# Single replacements in a minibinder against inorganic pyrophosphatase

The target is inorganic pyrophosphatase from Pentapetalae.

Target sequence: MAGIVVVFDFDKTIIDCDSDNWVVDELGVTDLFNELLPTMPWNSLMERMMKELHSQGKTIEDIIEVLKRIPIHPRVVPAIKAAHSLGCDLRIVSDANMFFIETILKHLGLRDYFSEINTNPSYVDEEGRLKIFPFHDFNNAPHGLSVCPSKYVQGFNHGKDSRFYIP

Starting binder sequence: MEEEKKRVVIEVSGRDVDEDGDYFDILIELIKFLAKKPDIEPPKIEFSPDSLEEIKEAIKEEEKQ

Predicted starting complex, target first:
């Protein structure tokens, strides 16, 4: 009998919005984000936003509380639990970052349902600032708005830009 | 493990406004549908707003057979 692997995108799939934009907007750095958006790759921009929030006195706890308020459709949590109970191997592939995804999943009680999370690494440094890095050293990744770095999810529509592309 | 098993991979992306609240419920129906299939070439299934109606119809047709 064949096993079933379910590979989820995260932003606009498990959660109702883009987690990077949510954090930027909810913590009030939207104008700076928009100003800098054309000048650097998305992951660099997000790290720059984390630096700005830190300089404003925002804490990692402020970011955690914002993430806990992220909109999610009420049917998502039961569906993920049901897929797990049916024996599926559940995985996430996302161009967000590990800290955001794990914080949200832990808040929802879902972290242990996923066997793999493939996303941009991140950690909180000794000063309390979130550091975010590219998932792979893929020199071919599109500029600015990361195409999901996850080669793990293949078979996307070949007639379009990546469906994980965010304008 | 010593045995390789064929695996179906469902790639789940995007949900346009899910106003009916059934997007992921349909995903669960697909999982149940696939769990009943014999051992065949493992498909890679796109589960997205673009493929949703085709998936719903495929499930309905098998249930009527």

All structures and binding outcomes here are computational predictions, and none has been measured.

## Mutant 1: V8I

V8I, in the first strand of the starting binder, is computed to be neutral. Valine and isoleucine both form backbone hydrogen bonds with target G3 and V5. Both are β-branched and suit a strand, so the extra methyl group probably matters little to this pairing. Next door, binder R7 loses its salt bridge with target D89 at no evident net cost. The starting design remains the current lead.

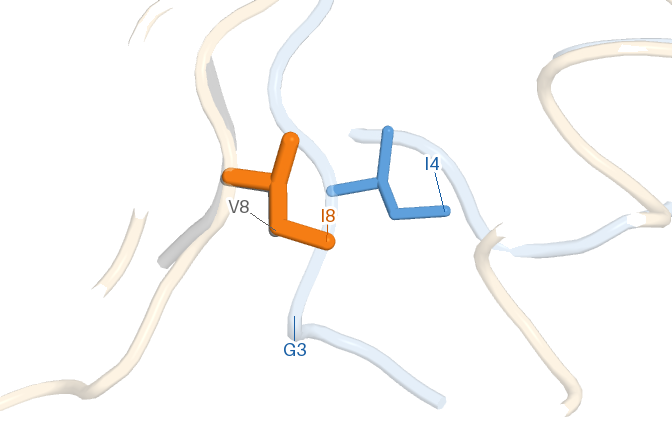
V8I near target G3 and I4, with the old binder overlaid on the new pose, the old side chain in gray, the new one in orange and target residues in blue. Here and below, any dashes link polar atoms that lie close in one sampled model; the text goes by what most predictions agree on, which may be fewer bonds.

## Mutant 2: E11M

Further along the same strand, E11M leaves the predicted stability of the complex about where it was. The glutamate rests against target V153, and methionine keeps that contact while also reaching target V7 and P149. A flexible nonpolar side chain is a reasonable match for these neighbors, yet the broader contact brings no clear gain. The current lead keeps E11.

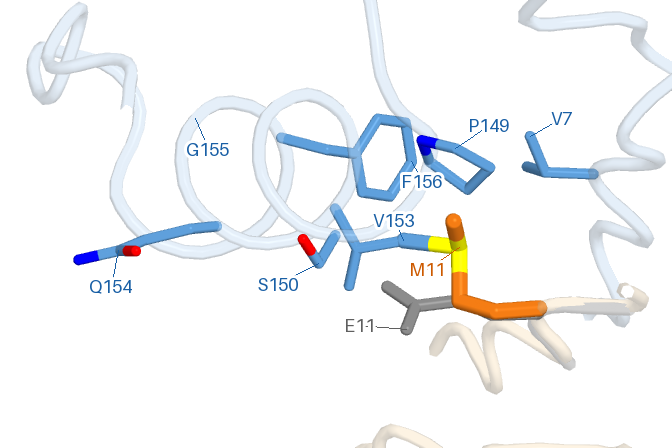
E11M with target V7, P149, S150, V153, Q154, G155 and F156.

## Mutant 3: A35K

The replacement A35K, in the binder's first helix, is predicted to stabilize the complex. Alanine only grazes target M1 and I4, whereas lysine forms a hydrogen bond to the backbone of L86, in a target helix.

The likely advantage is reach combined with a hydrogen-bond donor: lysine can offer its amino group to a backbone carbonyl, which alanine's methyl group cannot do. Binder I31 and K32 already lie against target L86, so the new bond may secure the edge of an existing patch. This mutant becomes the current lead.

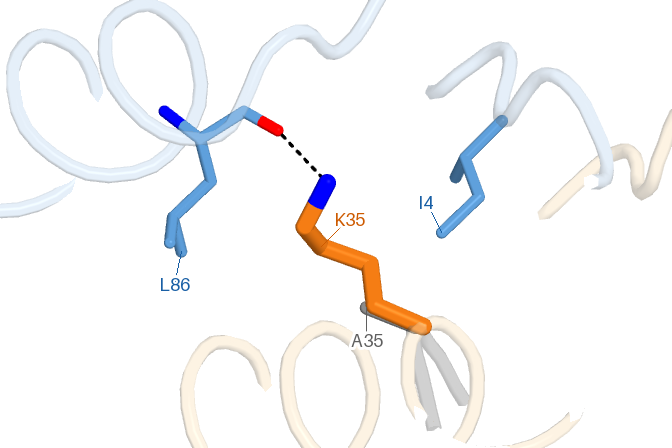
A35K shown with target I4 and L86.

## Mutant 4: D50Y

In the binder's second helix, D50Y is computed to be unfavorable. The aspartate has no lasting contact with the target. Tyrosine makes only glancing contact with target Y165 and P167, and the binder shifts its position on the target.

The bulky ring may encourage a poorer arrangement without burying enough surface to compensate, or the acidic group may be useful within the binder. The contacts do not distinguish these possibilities. The replacement is dropped.

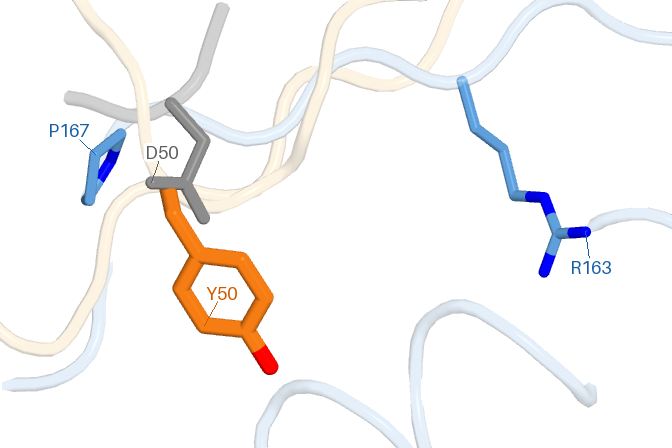
D50Y shown with target R163 and P167.

## Mutant 5: V9I

No appreciable change in stability is predicted for V9I, in the binder's first strand. Valine lightly brushes target V5 and V7, while the larger isoleucine settles against target V153 and F156. As with E11M, additional nonpolar contact around target V153 looks chemically suitable but does not improve the design. The current lead retains V9.

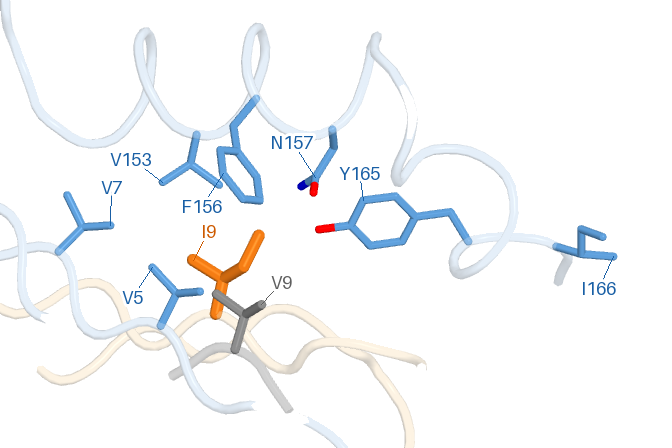
V9I among target V5, V7, V153, F156, N157, Y165 and I166.

## Mutant 6: D16Y

D16Y, in the loop after the binder's first strand, is predicted neither to stabilize nor to destabilize the complex. The aspartate lies against target K12 and shares a backbone hydrogen bond with it. Tyrosine holds no persistent contact, the binder moves, and binder R15 loses its hydrogen bond to the backbone of target T13. These contacts may contribute little, or the new position may compensate for them. The binder keeps D16.

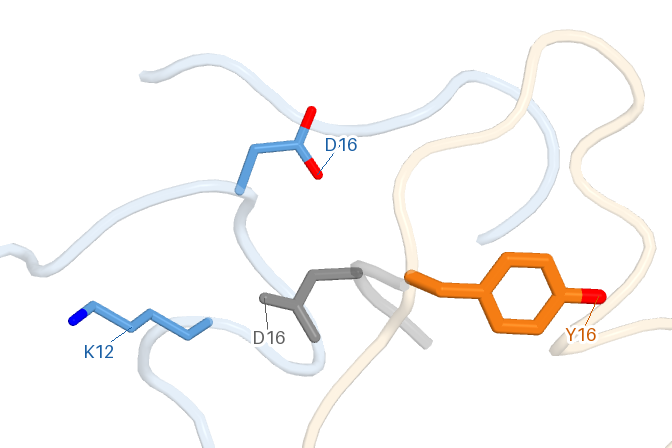
Binder replacement D16Y with K12 and D16 of the target.

## Mutant 7: P43M

P43M, in the binder's second strand, is computed to be favorable. Neither proline nor methionine stays in contact with the target, so the interface contacts do not explain the result.

One possibility is an effect on the binder's own fold. Proline lacks a backbone NH and has restricted backbone angles, which often makes it awkward in a strand. Methionine could allow a more regular sheet that better supports the first strand, though this is only an inference. The current lead now carries A35K and P43M.

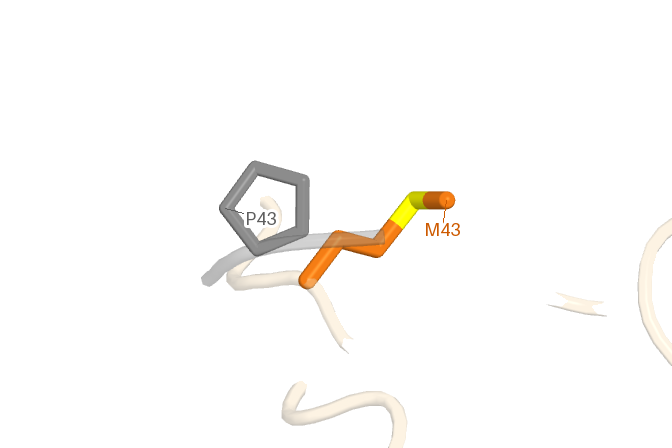
P43M, with no target residue near enough to be drawn.

## Mutant 8: V8I on the A35K and P43M background

Repeated on the current lead, the first-strand replacement V8I is again computed to be neutral. The backbone hydrogen bonds to target G3 and V5 persist, and this time isoleucine also rests against target A2 and I4. Binder E11 gains contact with target F156 as well. The two V8I mutants suggest that valine is sufficient at a position whose main role is backbone pairing. V8 stays.

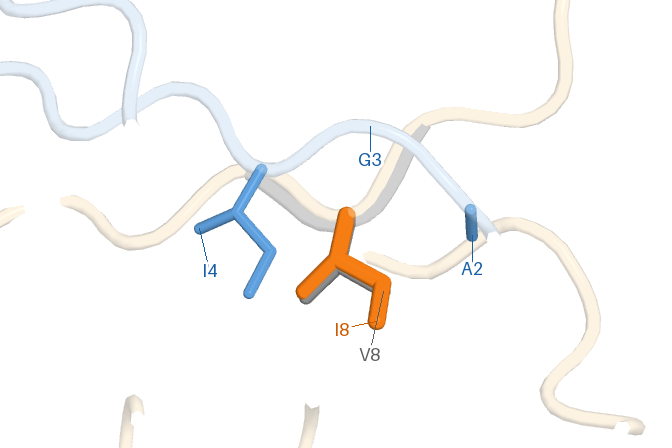
V8I with target A2, G3 and I4, the old binder superimposed on the new pose.

## Mutant 9: P42N

Predicted stability holds steady with P42N, in the loop leading into the binder's second strand. Neither residue engages the target consistently, and elsewhere the salt bridge from binder R7 to target D89 disappears. Removing a proline is therefore no general recipe for improvement, perhaps because a loop accommodates proline more easily than a strand does. The current lead keeps P42.

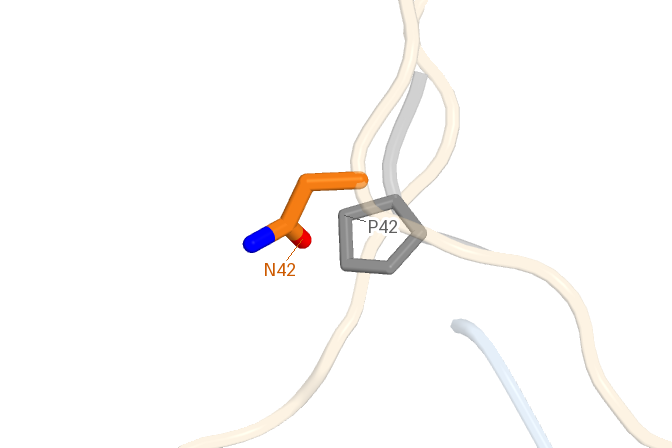
P42N, with no target residue within drawing range.

## Mutant 10: S48D

S48D, in the loop before the binder's second helix, is computed to make essentially no difference. Serine has no regular partner on the target, and aspartate finds none. The added negative charge probably remains in solvent, where either small polar residue is comfortable. The replacement is not carried forward.

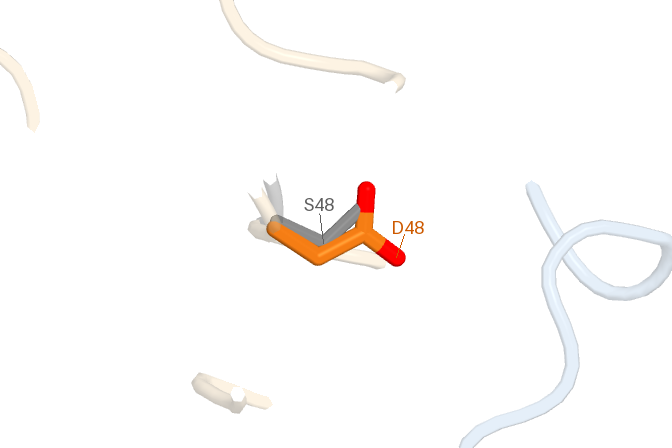
S48D, with the old binder overlaid on the new pose and no target residue close enough to show.

## Mutant 11: K6R

Just ahead of the binder's first strand, the loop replacement K6R is predicted to be neutral. Lysine and arginine both merely skim target A2 and G3. The positive charge is conserved, and arginine's larger guanidinium group picks up no hydrogen bond with these small, uncharged residues. K6 remains in the current lead.

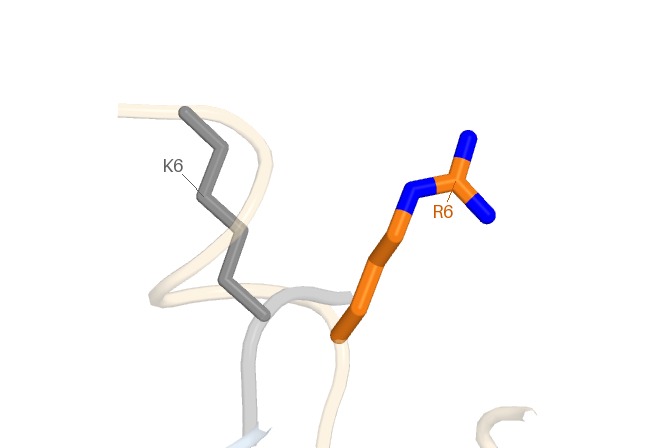
A close view of K6R, drawn without target residues.

## Mutant 12: D20S

With D20S, in the loop preceding the binder's first helix, the complex is predicted to be about as stable as before. Aspartate has a marginal contact with target H73, which the shorter serine does not maintain. Neither that contact nor the negative charge seems to contribute much. The current lead is unchanged.

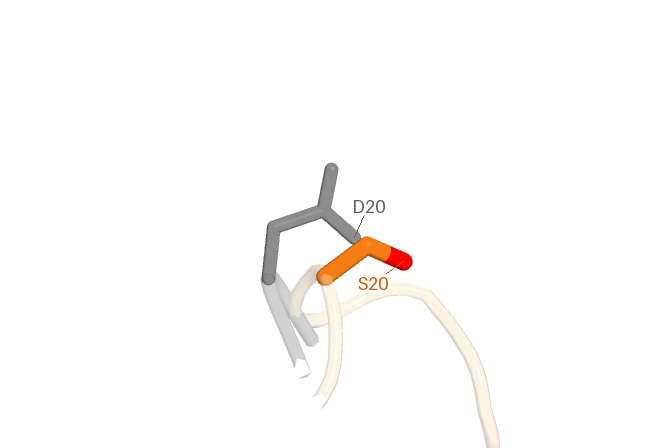
D20S, with the old binder superimposed on the new pose and no target residue near enough to appear.

## Mutant 13: D50E

The second-helix replacement D50E is computed to be neither favorable nor unfavorable. Like aspartate, glutamate forms no sustained contact with the target. Position 50 thus tolerates a slightly longer acid, whereas tyrosine fares worse. This fits a preference for negative charge or a difficulty with aromatic bulk, and the two mutants cannot separate those explanations. D50 is retained.

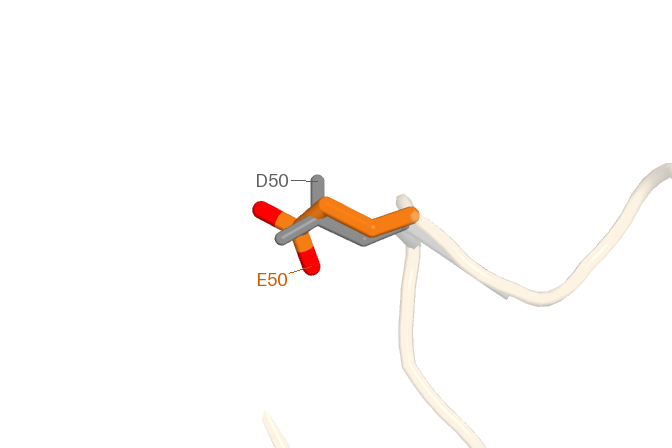
D50E, with the old binder overlaid on the new pose and no target residue in range.

## Mutant 14: I40L

I40L, in the loop after the binder's first helix, has no clear effect on predicted stability. Isoleucine just reaches target A2, while leucine brushes both A2 and I166 of the target as the binder shifts. The two side chains have the same size and similar hydrophobicity, and their different branching probably matters little where contact is so light. The current lead keeps I40.

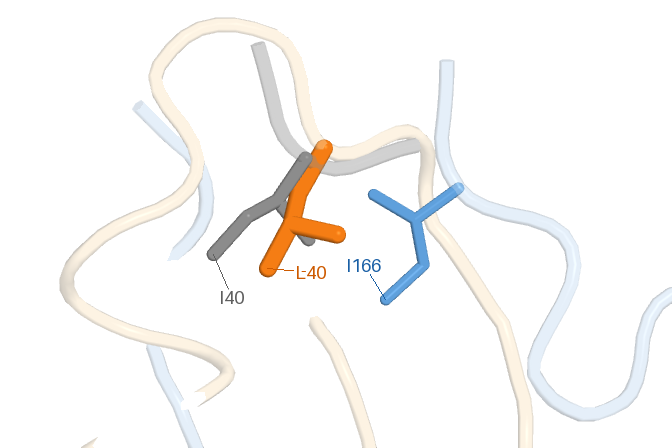
I40L near target I166, with the old binder superimposed on the new pose.

## Mutant 15: G14D

In the loop following the binder's first strand, G14D is computed to be neutral. The backbone hydrogen bond to target T13 survives, but the new carboxylate sits close to the negative charge of target D9. Any repulsion appears too weak to change the outcome, or is offset by something the contacts do not reveal. G14 stays.

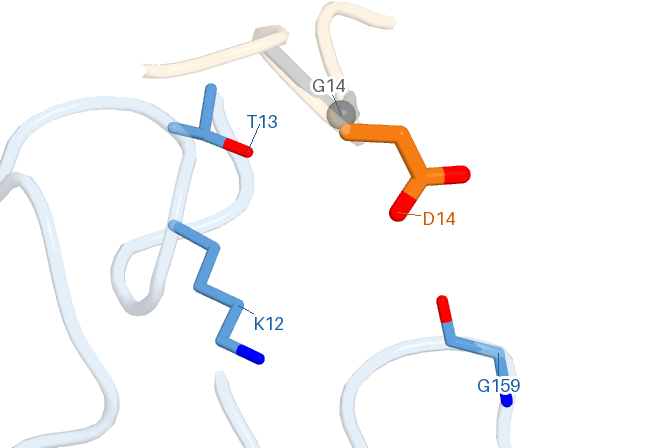
G14D with target K12, T13 and G159.

## Mutant 16: R7K

The complex is predicted to be similarly stable with R7K, in the binder's first strand. Arginine lies against target V5 and forms a salt bridge with target D89, while sitting near the positive charge of target R91. Lysine rests on target G3 and V5 and has neither charge interaction.

Losing an attraction and a repulsion together may balance out. The salt bridge also vanishes without a net penalty in the first V8I mutant and in P42N, which suggests that it is dispensable. R7 is kept.

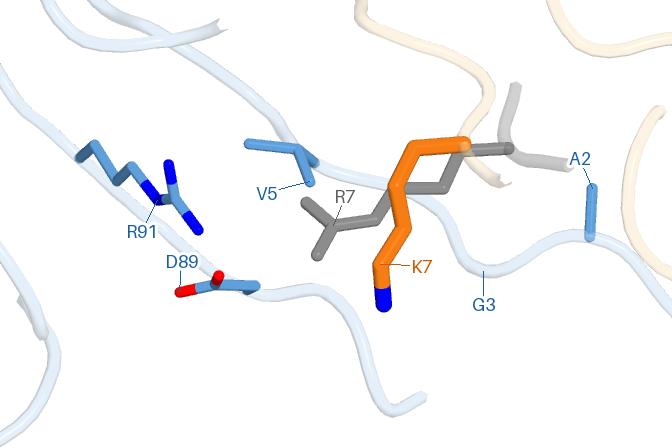
R7K with target A2, G3, V5, D89 and R91.

## Mutant 17: G21K

G21K, in the loop before the binder's first helix, is computed to leave stability essentially unchanged. Glycine and lysine both make only faint contact with target H73 and R75, neither of which offers a complementary charge. Elsewhere, binder R15 loses its hydrogen bond to the backbone of target I14, and binder F24 loses its packing against target F8 and T13. The contacts do not explain why these losses are tolerated. The replacement is not adopted.

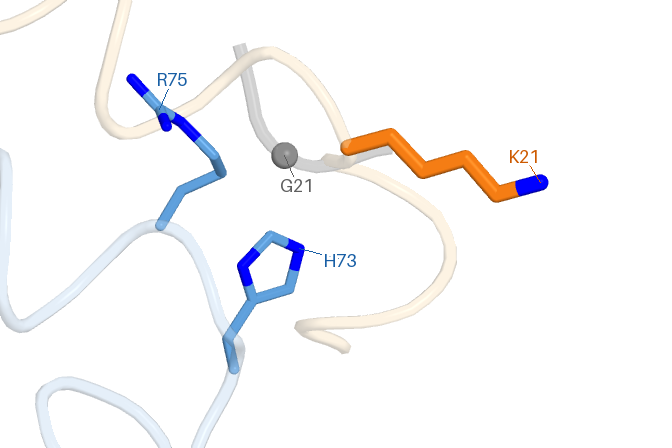
G21K near target H73 and R75.

## The final design: A35K and P43M

The best design overall carries A35K and P43M. Together they are predicted to stabilize the complex relative to the start, and the interface is modelled with confidence.

Final binder sequence: MEEEKKRVVIEVSGRDVDEDGDYFDILIELIKFLKKKPDIEPMKIEFSPDSLEEIKEAIKEEEKQ

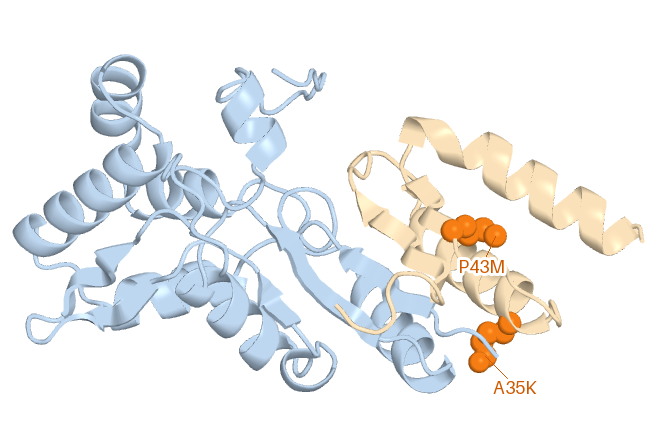
The whole final complex, with the target in pale blue, the binder in pale orange and the side chains introduced by A35K and P43M as orange spheres.

## What the predictions favor for this target

The predictions favor a binder that pairs a strand with the target's N-terminal strand. Binder V8, I10 and V12 form backbone hydrogen bonds along target G3, V5, V7 and D9. The side chain of binder I10 lies against target I4 and V6, and that of V12 against target F8, so nonpolar β-branched residues suit this stretch. In the following loop, binder G14 bonds to target T13. Binder R15 supplies a long, positive side chain that pairs with target D16, and it also bonds to the backbone of target K12, T13 and I14.

The binder's first helix provides a hydrophobic face. Aromatic F24 meets target F8, T13, V76 and A79, while aliphatic L27, I28, I31 and L34 together cover target I4, F8, A79, A82, A83, L86 and C88. Charged residues border this face, with binder D25 pairing with target R75 and binder K32 resting on target L86. Most of these strand and helix positions are never replaced here, so their preferences are inferred from the modelled structure.

The mutants give direct support to lysine at binder position 35, where it reaches the backbone of target L86, and to methionine over proline at position 43, which may help through the binder's fold. The predictions disfavor tyrosine at binder position 50, where either acidic residue does better. They give no reason to add nonpolar bulk at binder positions 8, 9 or 11, or to adopt any of the loop replacements tried. They favor keeping the paired strand and the hydrophobic helix face, with a long hydrogen-bond donor at the edge beside target L86.